Design review of a nanobody against bacterial large ribosomal subunit protein uL29

Target sequence: MVIKKRELSDLDLNSVEVKLSEHYEKLTTLRFQKSMQQIENPLEIKFLKKEIAQLKTLLNEFKLGLRGDNTSND

Starting nanobody, numbered sequentially along the chain: EVQLVESGGRLVRTGGSLRLSCAASGLTISLYLMSWFRQAPGKEREVVADINEDGSWTWHADFVKGRFTISRDNAKNTVYLQMNSLKPEDTAVYYCARFDLETDDDDPHWGQGTQVTVSS

Structure prediction before any mutation:
């Protein structure tokens, strides 16, 4: 469930912020389910952590104003 | 030694306000998601609020939305829960927890808890 590199390059700032918020909320639900021993797929937490890391990196690139400068298209 | 110490819990009247604190030692809280949970007698522990590492994202459970506000002061290594318009059903032990996004440790790490009692 890790976000692919191509999909990352298509996201604008607003989309990154929305996805990050959605991922944090999903993580809250999964953490609660795990603490109650009701989680169905514990690997979802690990994948979600990776996706959050990807989104945070992209958000930081937007904050630096250099989103396009870091891409090596082709 | 890593410790989370909750404080500020006390007896308050219905409609009152209270601010809980969670002081961390042995860790830098700006690296972690932080949460408040609560557990009433005979009930399962439930999540009350979450906040991300820099405070740019917060979440509050529907049963406390508009009444409770999570916040953090990373310079003081402390997380807060402002509790307004308190009701008897808010009576519980409140726990602070941290969650690590960067490692394989998916379990929350809890403090000792602080007792909040809301009287009619």
């Amino acid at each position: 469930m890790v976000i692919k590199k191509r999909e990352l390059s298509d996201l604008d700032l607003n989309s990154v912020e929305v996805k990050l918020s959605e991922h944090y909320e999903k993580l809250t639900t999964l953490r609660f389910q795990k603490s109650m021993q009701q989680i169905e797929n514990p690997l979802e937490i690990k994948f979600l952590k990776k996706e959050i890391a990807q989104l945070k990196t992209l958000l930081n690139e937007f904050k630096l104003g250099l989103r396009g400068d870091n891409t090596s298209n082709d | 030694e890593v410790q989370l110490v909750e404080s500020g819990g006390r007896l308050v009247r219905t409609g009152g306000s209270l601010r809980l604190s969670c002081a961390a030692s042995g860790l830098t809280i700006s690296l972690y998601l932080m949460s408040w949970f609560r557990q009433a007698p005979g009930k399962e522990r439930e999540v009350v609020a979450d906040i991300n590492e820099d405070g740019s994202w917060t979440w509050h459970a529907d049963f406390v939305k508009g009444r409770f506000t999570i916040s953090r002061d990373n310079a003081k290594n402390t997380v807060y829960l402002q509790m307004n318009s308190l009701k008897p059903e808010d009576t519980a032990v409140y726990y602070c927890a941290r969650f690590d996004l960067e490692t394989d440790d998916d379990d929350p790490h809890w403090g000792q808890g602080t007792q909040v009692t809301v009287s009619s």

All structures and binding outcomes described here were computed, and none was measured experimentally.

1. The Glu53Val and Asp100Thr variant was predicted to bind far more weakly than the starting design. In the binder's CDR2, Glu53 had formed a salt bridge with target Lys56, and in CDR3, Asp100 had made a backbone hydrogen bond to target Lys49. The variant could not be placed reliably on the target. Removing two acidic side chains near lysines may have cost electrostatic attraction, but the two effects could not be separated. The starting design remained the current lead.

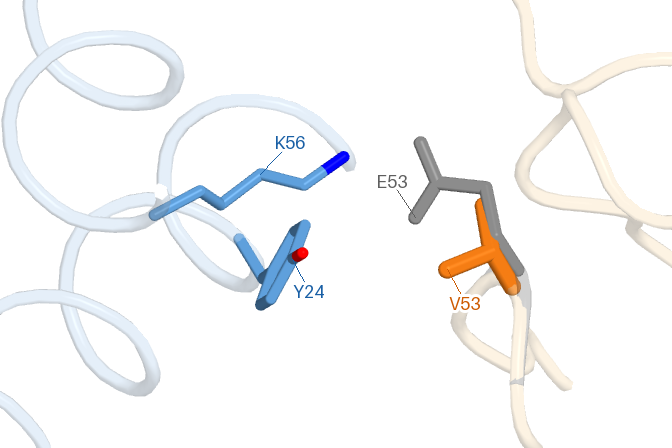
Glu53Val laid onto the earlier design's pose near target Tyr24 and Lys56, with the old side chain in gray, the new one in orange and target residues in blue. Each close-up shows one of several predicted models, with close polar atoms joined by dashes; a bond that most other predictions lack is treated as absent in the text.

2. For Ser35Gln, the predicted call was better. Ser35 in CDR1 had hydrogen-bonded to target Arg31, whereas the longer glutamine only grazed Arg31 and nearby Thr28. Binder Asp106 gained a backbone hydrogen bond to target Lys34, while framework residues Glu46 and Val47 lost contact with target Phe32 and Thr28, respectively. These changes did not clearly explain the improvement. Gln35 was carried forward in the current lead.

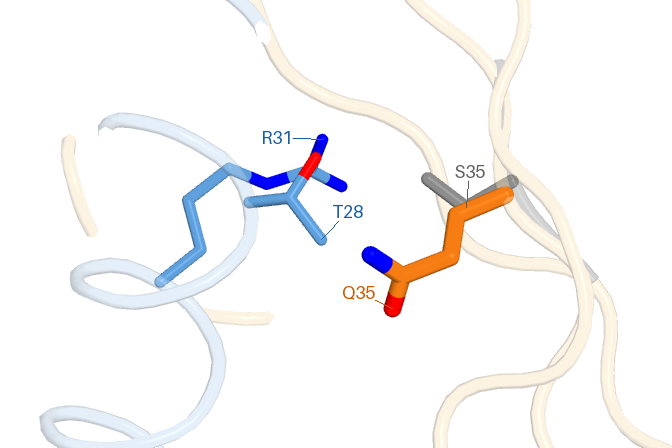
Ser35Gln with target Thr28 and Arg31.

3. Under Asn52Met, predicted affinity moved sharply downward. Asn52 in CDR2 had rested against target Tyr24, but methionine lay against target Lys56 and Leu59 in a shifted pose. Binder Leu101 picked up contacts with target Lys49 and Lys56. However, binder Val47 left target Phe32, Trp57 lost its hydrogen bond to target Ser21, and Asp104 lost its backbone hydrogen bond to target Lys46. The longer side chain probably did not fit where asparagine had sat, and it was not kept.

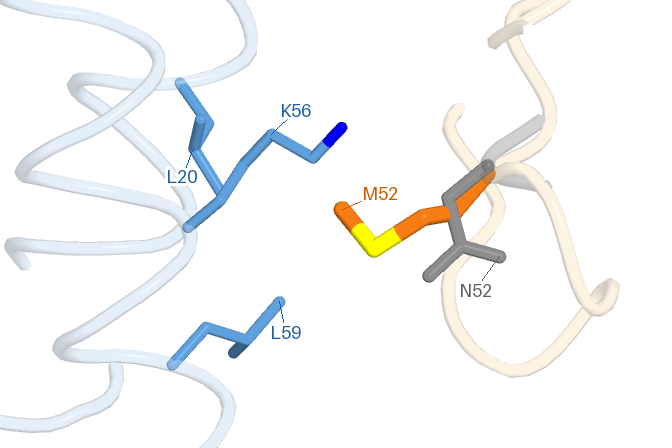
Asn52Met, with the old binder laid onto the new pose, near target Leu20, Lys56 and Leu59.

4. In the modelled complex, Glu53Tyr with Leu101Ile was a strongly affinity-reducing change. Binder Glu53 had paired with target Lys56, and Leu101 in CDR3 had made hydrophobic contact with target Ile52. No dependable binding arrangement emerged for the variant. As in the first variant, the charge at position 53 was gone, although isoleucine's branching near the backbone could also have disturbed CDR3. Neither replacement was retained.

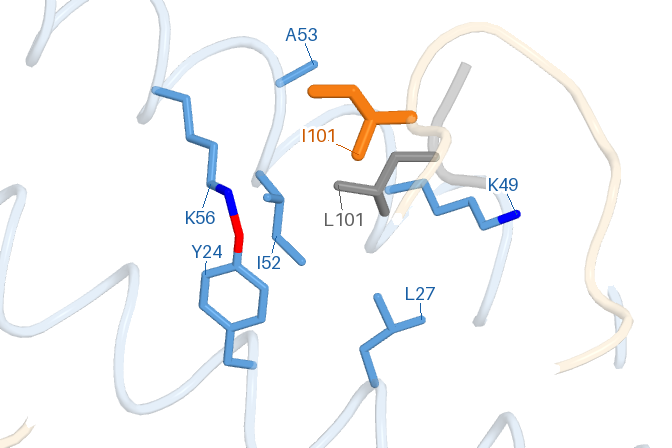
Leu101Ile among target Tyr24, Leu27, Lys49, Ile52, Ala53 and Lys56.

5. Leu101Trp drew a computed call of far worse. Tryptophan preserved leucine's contact with target Ile52 and added both packing and a backbone hydrogen bond with target Lys49, while binder Phe99 reached target Ile45. Further along CDR3, however, Asp104, Asp105 and Asp106 lost their backbone hydrogen bonds to target Lys46, Lys49 and Lys34, respectively. The bulky ring seemed to gain local contact at the expense of the rest of the loop. The current lead kept Leu101.

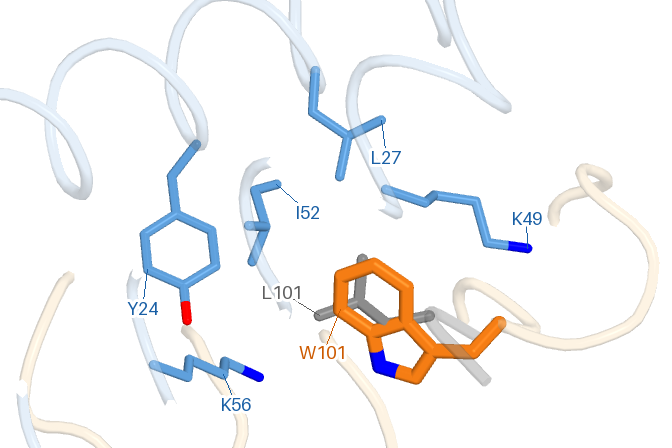
Leu101Trp among target Tyr24, Leu27, Lys49, Ile52 and Lys56.

6. With Pro108Glu, the binder's expected affinity moved upward. Pro108 in CDR3 had leaned on target Ser35; glutamate instead lay along target Arg31 and formed a salt bridge with it. That arginine already paired with binder Asp50, but a guanidinium group can engage more than one carboxylate. The new pairing plausibly outweighed the loss of the salt bridge between binder Asp106 and target Lys46. Glu108 joined Gln35 in the current lead.

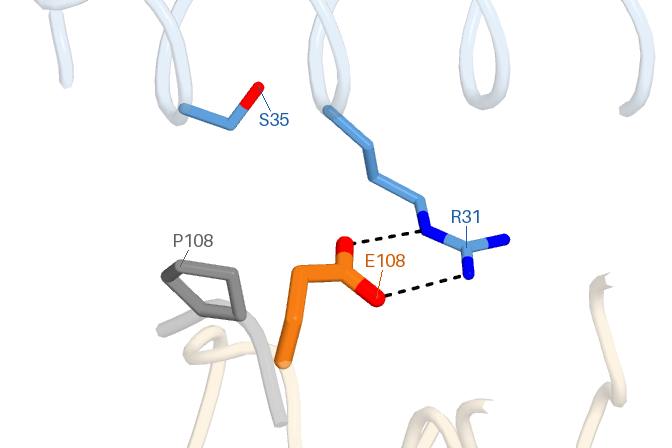
Pro108Glu with target Arg31 and Ser35.

7. The variant combining Asp50Thr and Asp107Trp greatly reduced predicted affinity. Asp50 in CDR2 had sat against target Thr28, hydrogen-bonded to it and formed a salt bridge with target Arg31. Asp107 in CDR3 had paired with target Lys34. The variant's position on the target was left uncertain. Neither new side chain could supply a negative charge, a likely reason for the loss, though their separate effects were unknown. Both aspartates stayed.

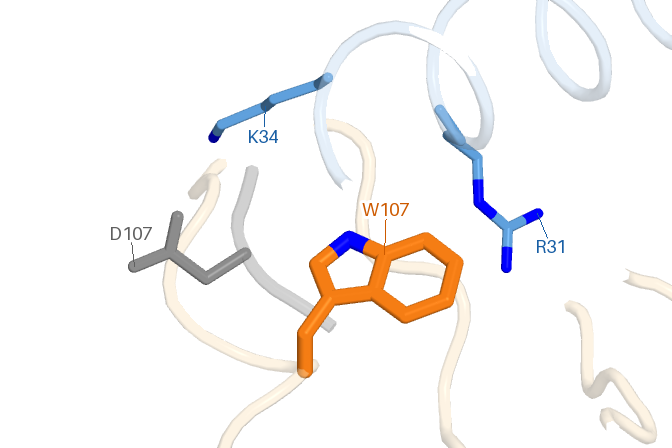
Asp107Trp laid onto the earlier design's pose beside target Arg31 and Lys34.

8. For Trp57Tyr, the modelled call was worse. Trp57 in CDR2 had covered Ser21, Tyr24 and Glu25 on a target helix and hydrogen-bonded to Ser21. Tyrosine still touched Ser21 and Tyr24 but gave up the hydrogen bond and the Glu25 contact. The salt bridge from binder Asp50 to target Arg31 also disappeared. The smaller ring apparently could not match the indole's breadth or hydrogen-bonding geometry, and Trp57 was retained.

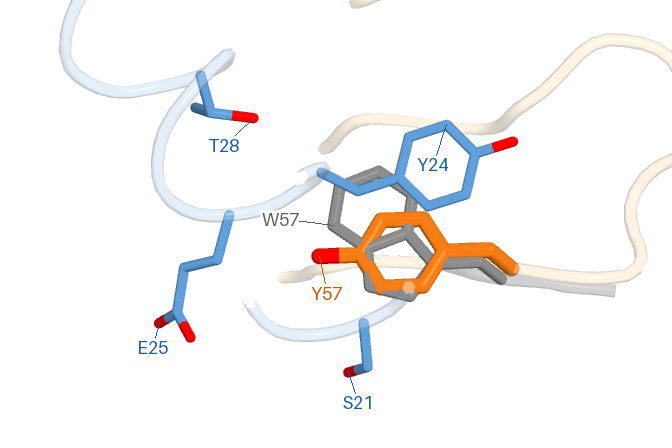
Trp57Tyr with target Ser21, Tyr24, Glu25 and Thr28.

9. Under Thr58Ile and Glu102Arg together, computed affinity rose. Position 58 in CDR2 made no persistent target contact with either side chain. Glu102 in CDR3 had only brushed target Lys56, and arginine found no stable partner on the target. Elsewhere, binder Asp106 regained its salt bridge to target Lys46. An indirect effect on loop shape was possible, but the direct contacts did not explain the gain, and neither replacement could be credited alone. Both entered the current lead.

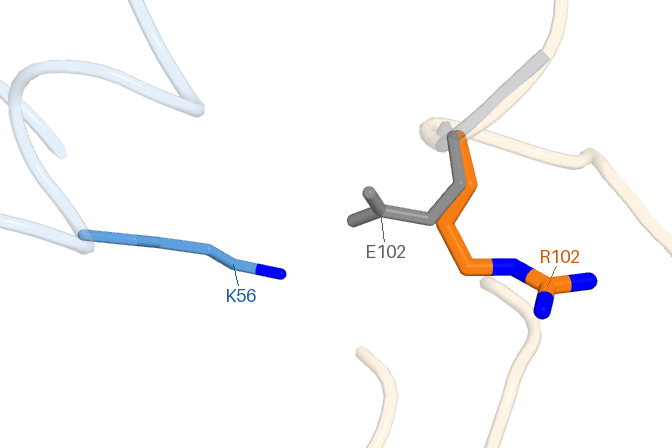
Glu102Arg with target Lys56.

10. Asp50Glu with Asn52Tyr was predicted to be a strongly affinity-reducing change. In the current lead, Asp50 hydrogen-bonded to target Thr28 and paired with target Arg31, while binder Asn52 both touched target Tyr24 and hydrogen-bonded to it. The variant gave no trustworthy pose. Because glutamate preserved the charge, the extra length at position 50, the bulk at position 52, or both may have spoiled the fit of CDR2. Neither was kept.

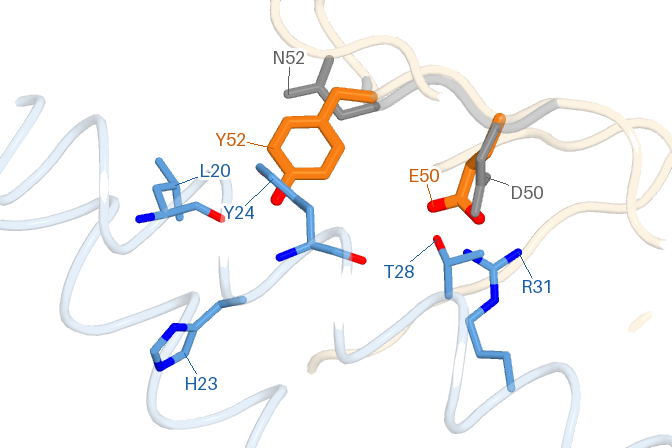
Asp50Glu and Asn52Tyr laid onto the earlier design's pose near target Leu20, His23, Tyr24, Thr28 and Arg31.

11. The predicted call for Glu53Gln was far worse. Glutamine is close to glutamate in size and shape but cannot form the salt bridge that binder Glu53 had made with target Lys56, and the variant could not be positioned with confidence. This single replacement pointed to the charge itself as important, consistent with the earlier paired variants that had put valine or tyrosine here. Glu53 stayed.

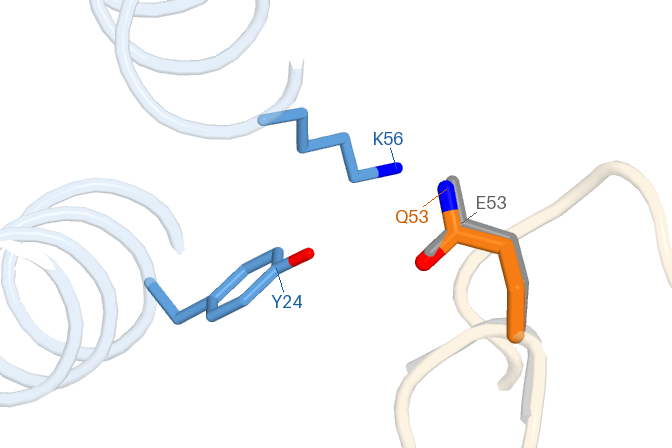
Glu53Gln laid onto the earlier design's pose beside target Tyr24 and Lys56.

12. Under Leu33Phe, modelled affinity fell steeply. Leu33 in CDR1 had made only light contact with target Tyr24, Leu27 and Arg31. Phenylalanine settled against Tyr24, while binder Asn52 lost its own packing there. Target Lys46 lost both its backbone hydrogen bond with binder Asp104 and its salt bridge with binder Asp106, which instead lay against and paired with target Lys34. The larger ring may have crowded Asn52 and unsettled CDR3. The current lead was unchanged.

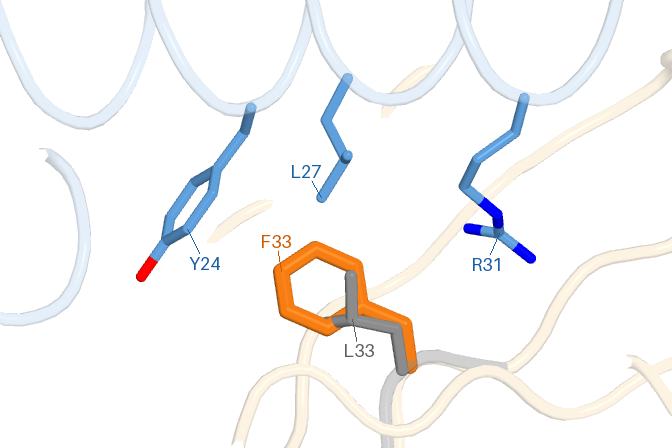
Leu33Phe with target Tyr24, Leu27 and Arg31.

13. The Thr103Tyr variant reduced the predicted affinity of the complex. This CDR3 position kept its backbone hydrogen bond to target Lys49, and the ring added no contact. Binder Asp104 exchanged its backbone hydrogen bond to target Lys46 for packing and a salt bridge with that lysine. Binder Asp106 lost its own salt bridge there, along with its contact with target Ile45. Tyrosine appeared to rearrange the neighbouring acidic stretch unfavorably, and it was not carried forward.

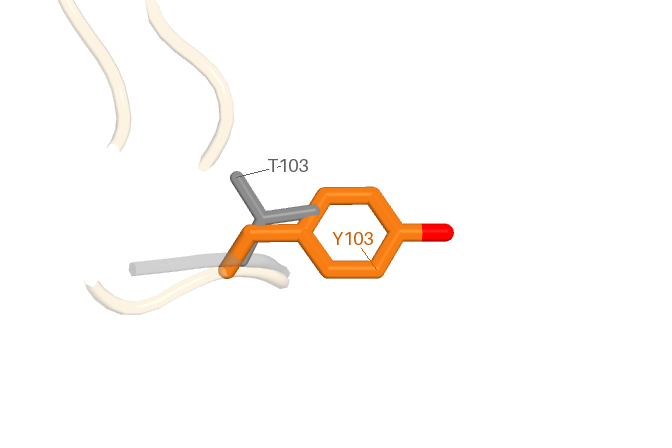
Thr103Tyr, with no target residue near enough to be drawn.

14. For Glu108Asp, the computed call was no appreciable difference. Like glutamate, the shorter aspartate lay against target Arg31 and formed a salt bridge with it. Together with the earlier replacement of proline, this suggested that a negative charge mattered more at binder position 108 than exact side-chain length. The current lead kept Glu108.

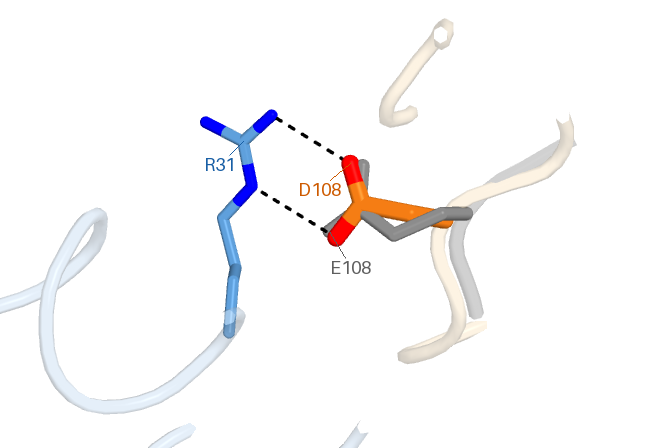
Glu108Asp with target Arg31.

15. When Asn52Met was made again, now on the current lead, expected affinity dropped sharply. Binder Asn52 had offered target Tyr24 both close contact and a hydrogen bond, and methionine lacks its polar amide. Where the earlier methionine variant had shifted its pose, this one had no reliable pose at all. The replacements adopted in between had evidently not made methionine tolerable, and Asn52 remained.

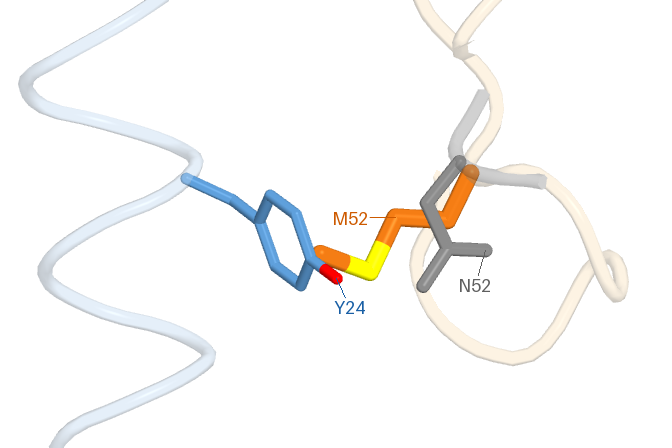
Asn52Met laid onto the earlier design's pose beside target Tyr24.

16. The Asn52Glu variant brought a large reduction in predicted affinity. It replaced the binder's neutral amide at target Tyr24 with a longer, charged side chain, and the resulting complex was too uncertain for contacts to be assigned. Since both nonpolar methionine and acidic glutamate fared badly, this position probably depended on asparagine's compact size, its amide, or both. The current lead stood.

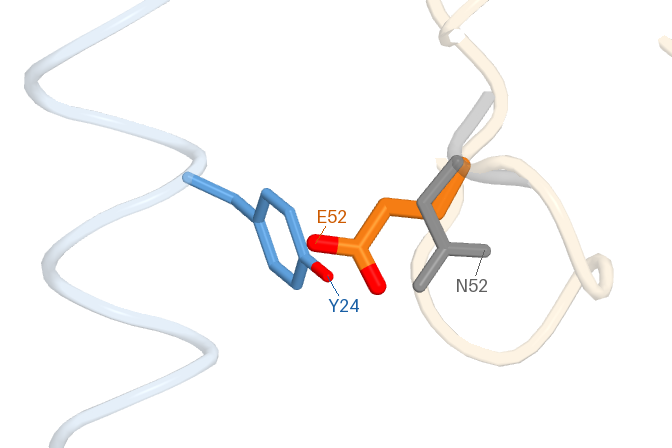
Asn52Glu laid onto the earlier design's pose beside target Tyr24.

The best design overall carried Ser35Gln, Thr58Ile, Glu102Arg and Pro108Glu. It was predicted to bind far better than the starting nanobody, and its interface was modelled with confidence.

Final sequence: EVQLVESGGRLVRTGGSLRLSCAASGLTISLYLMQWFRQAPGKEREVVADINEDGSWIWHADFVKGRFTISRDNAKNTVYLQMNSLKPEDTAVYYCARFDLRTDDDDEHWGQGTQVTVSS

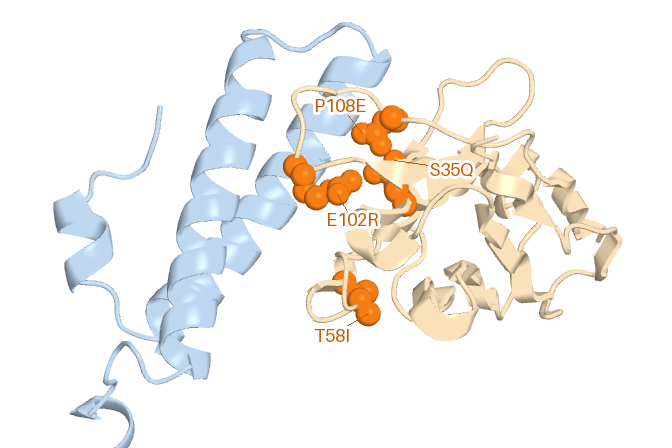
The whole final complex, with the target in pale blue, the binder in pale orange and the side chains that differ from the start as orange spheres.

The predictions favored a binder that met this target's basic helical surface with acidic side chains. In the final design, binder Glu53 paired with target Lys56, Asp50 and Glu108 with target Arg31, Asp106 with target Lys46 and Lys49, and Asp107 with target Lys34. The evidence for charge was clearest at binder position 53, where even glutamine was not tolerated, and at 108, where either acid served. Asp50 and Asp107 were changed only in paired variants, so their individual importance was less certain.

Along the target helix from Ser21 to Phe32, the predictions favored a close fit from the binder: a compact asparagine at 52, a broad tryptophan at 57 and leucine rather than phenylalanine at 33. Binder Val47, Trp59 and Phe99 supplied further packing but were never varied. In CDR3, Leu101 met target Ile52, while Asp100, Thr103, Asp104 and Asp105 made backbone hydrogen bonds with target Lys49 or Lys46. Binder Gln35 and the Ile58 and Arg102 pair were also favored, for reasons the contacts left unclear.

The predictions argued against removing the binder's salt-bridging acids and against adding bulk at positions 33, 52, 101 or 103. Wherever a pose was obtained, those larger residues brought some new contacts but lost the backbone hydrogen bond between binder Asp104 and target Lys46, which suggested that keeping CDR3 seated mattered more than adding contact.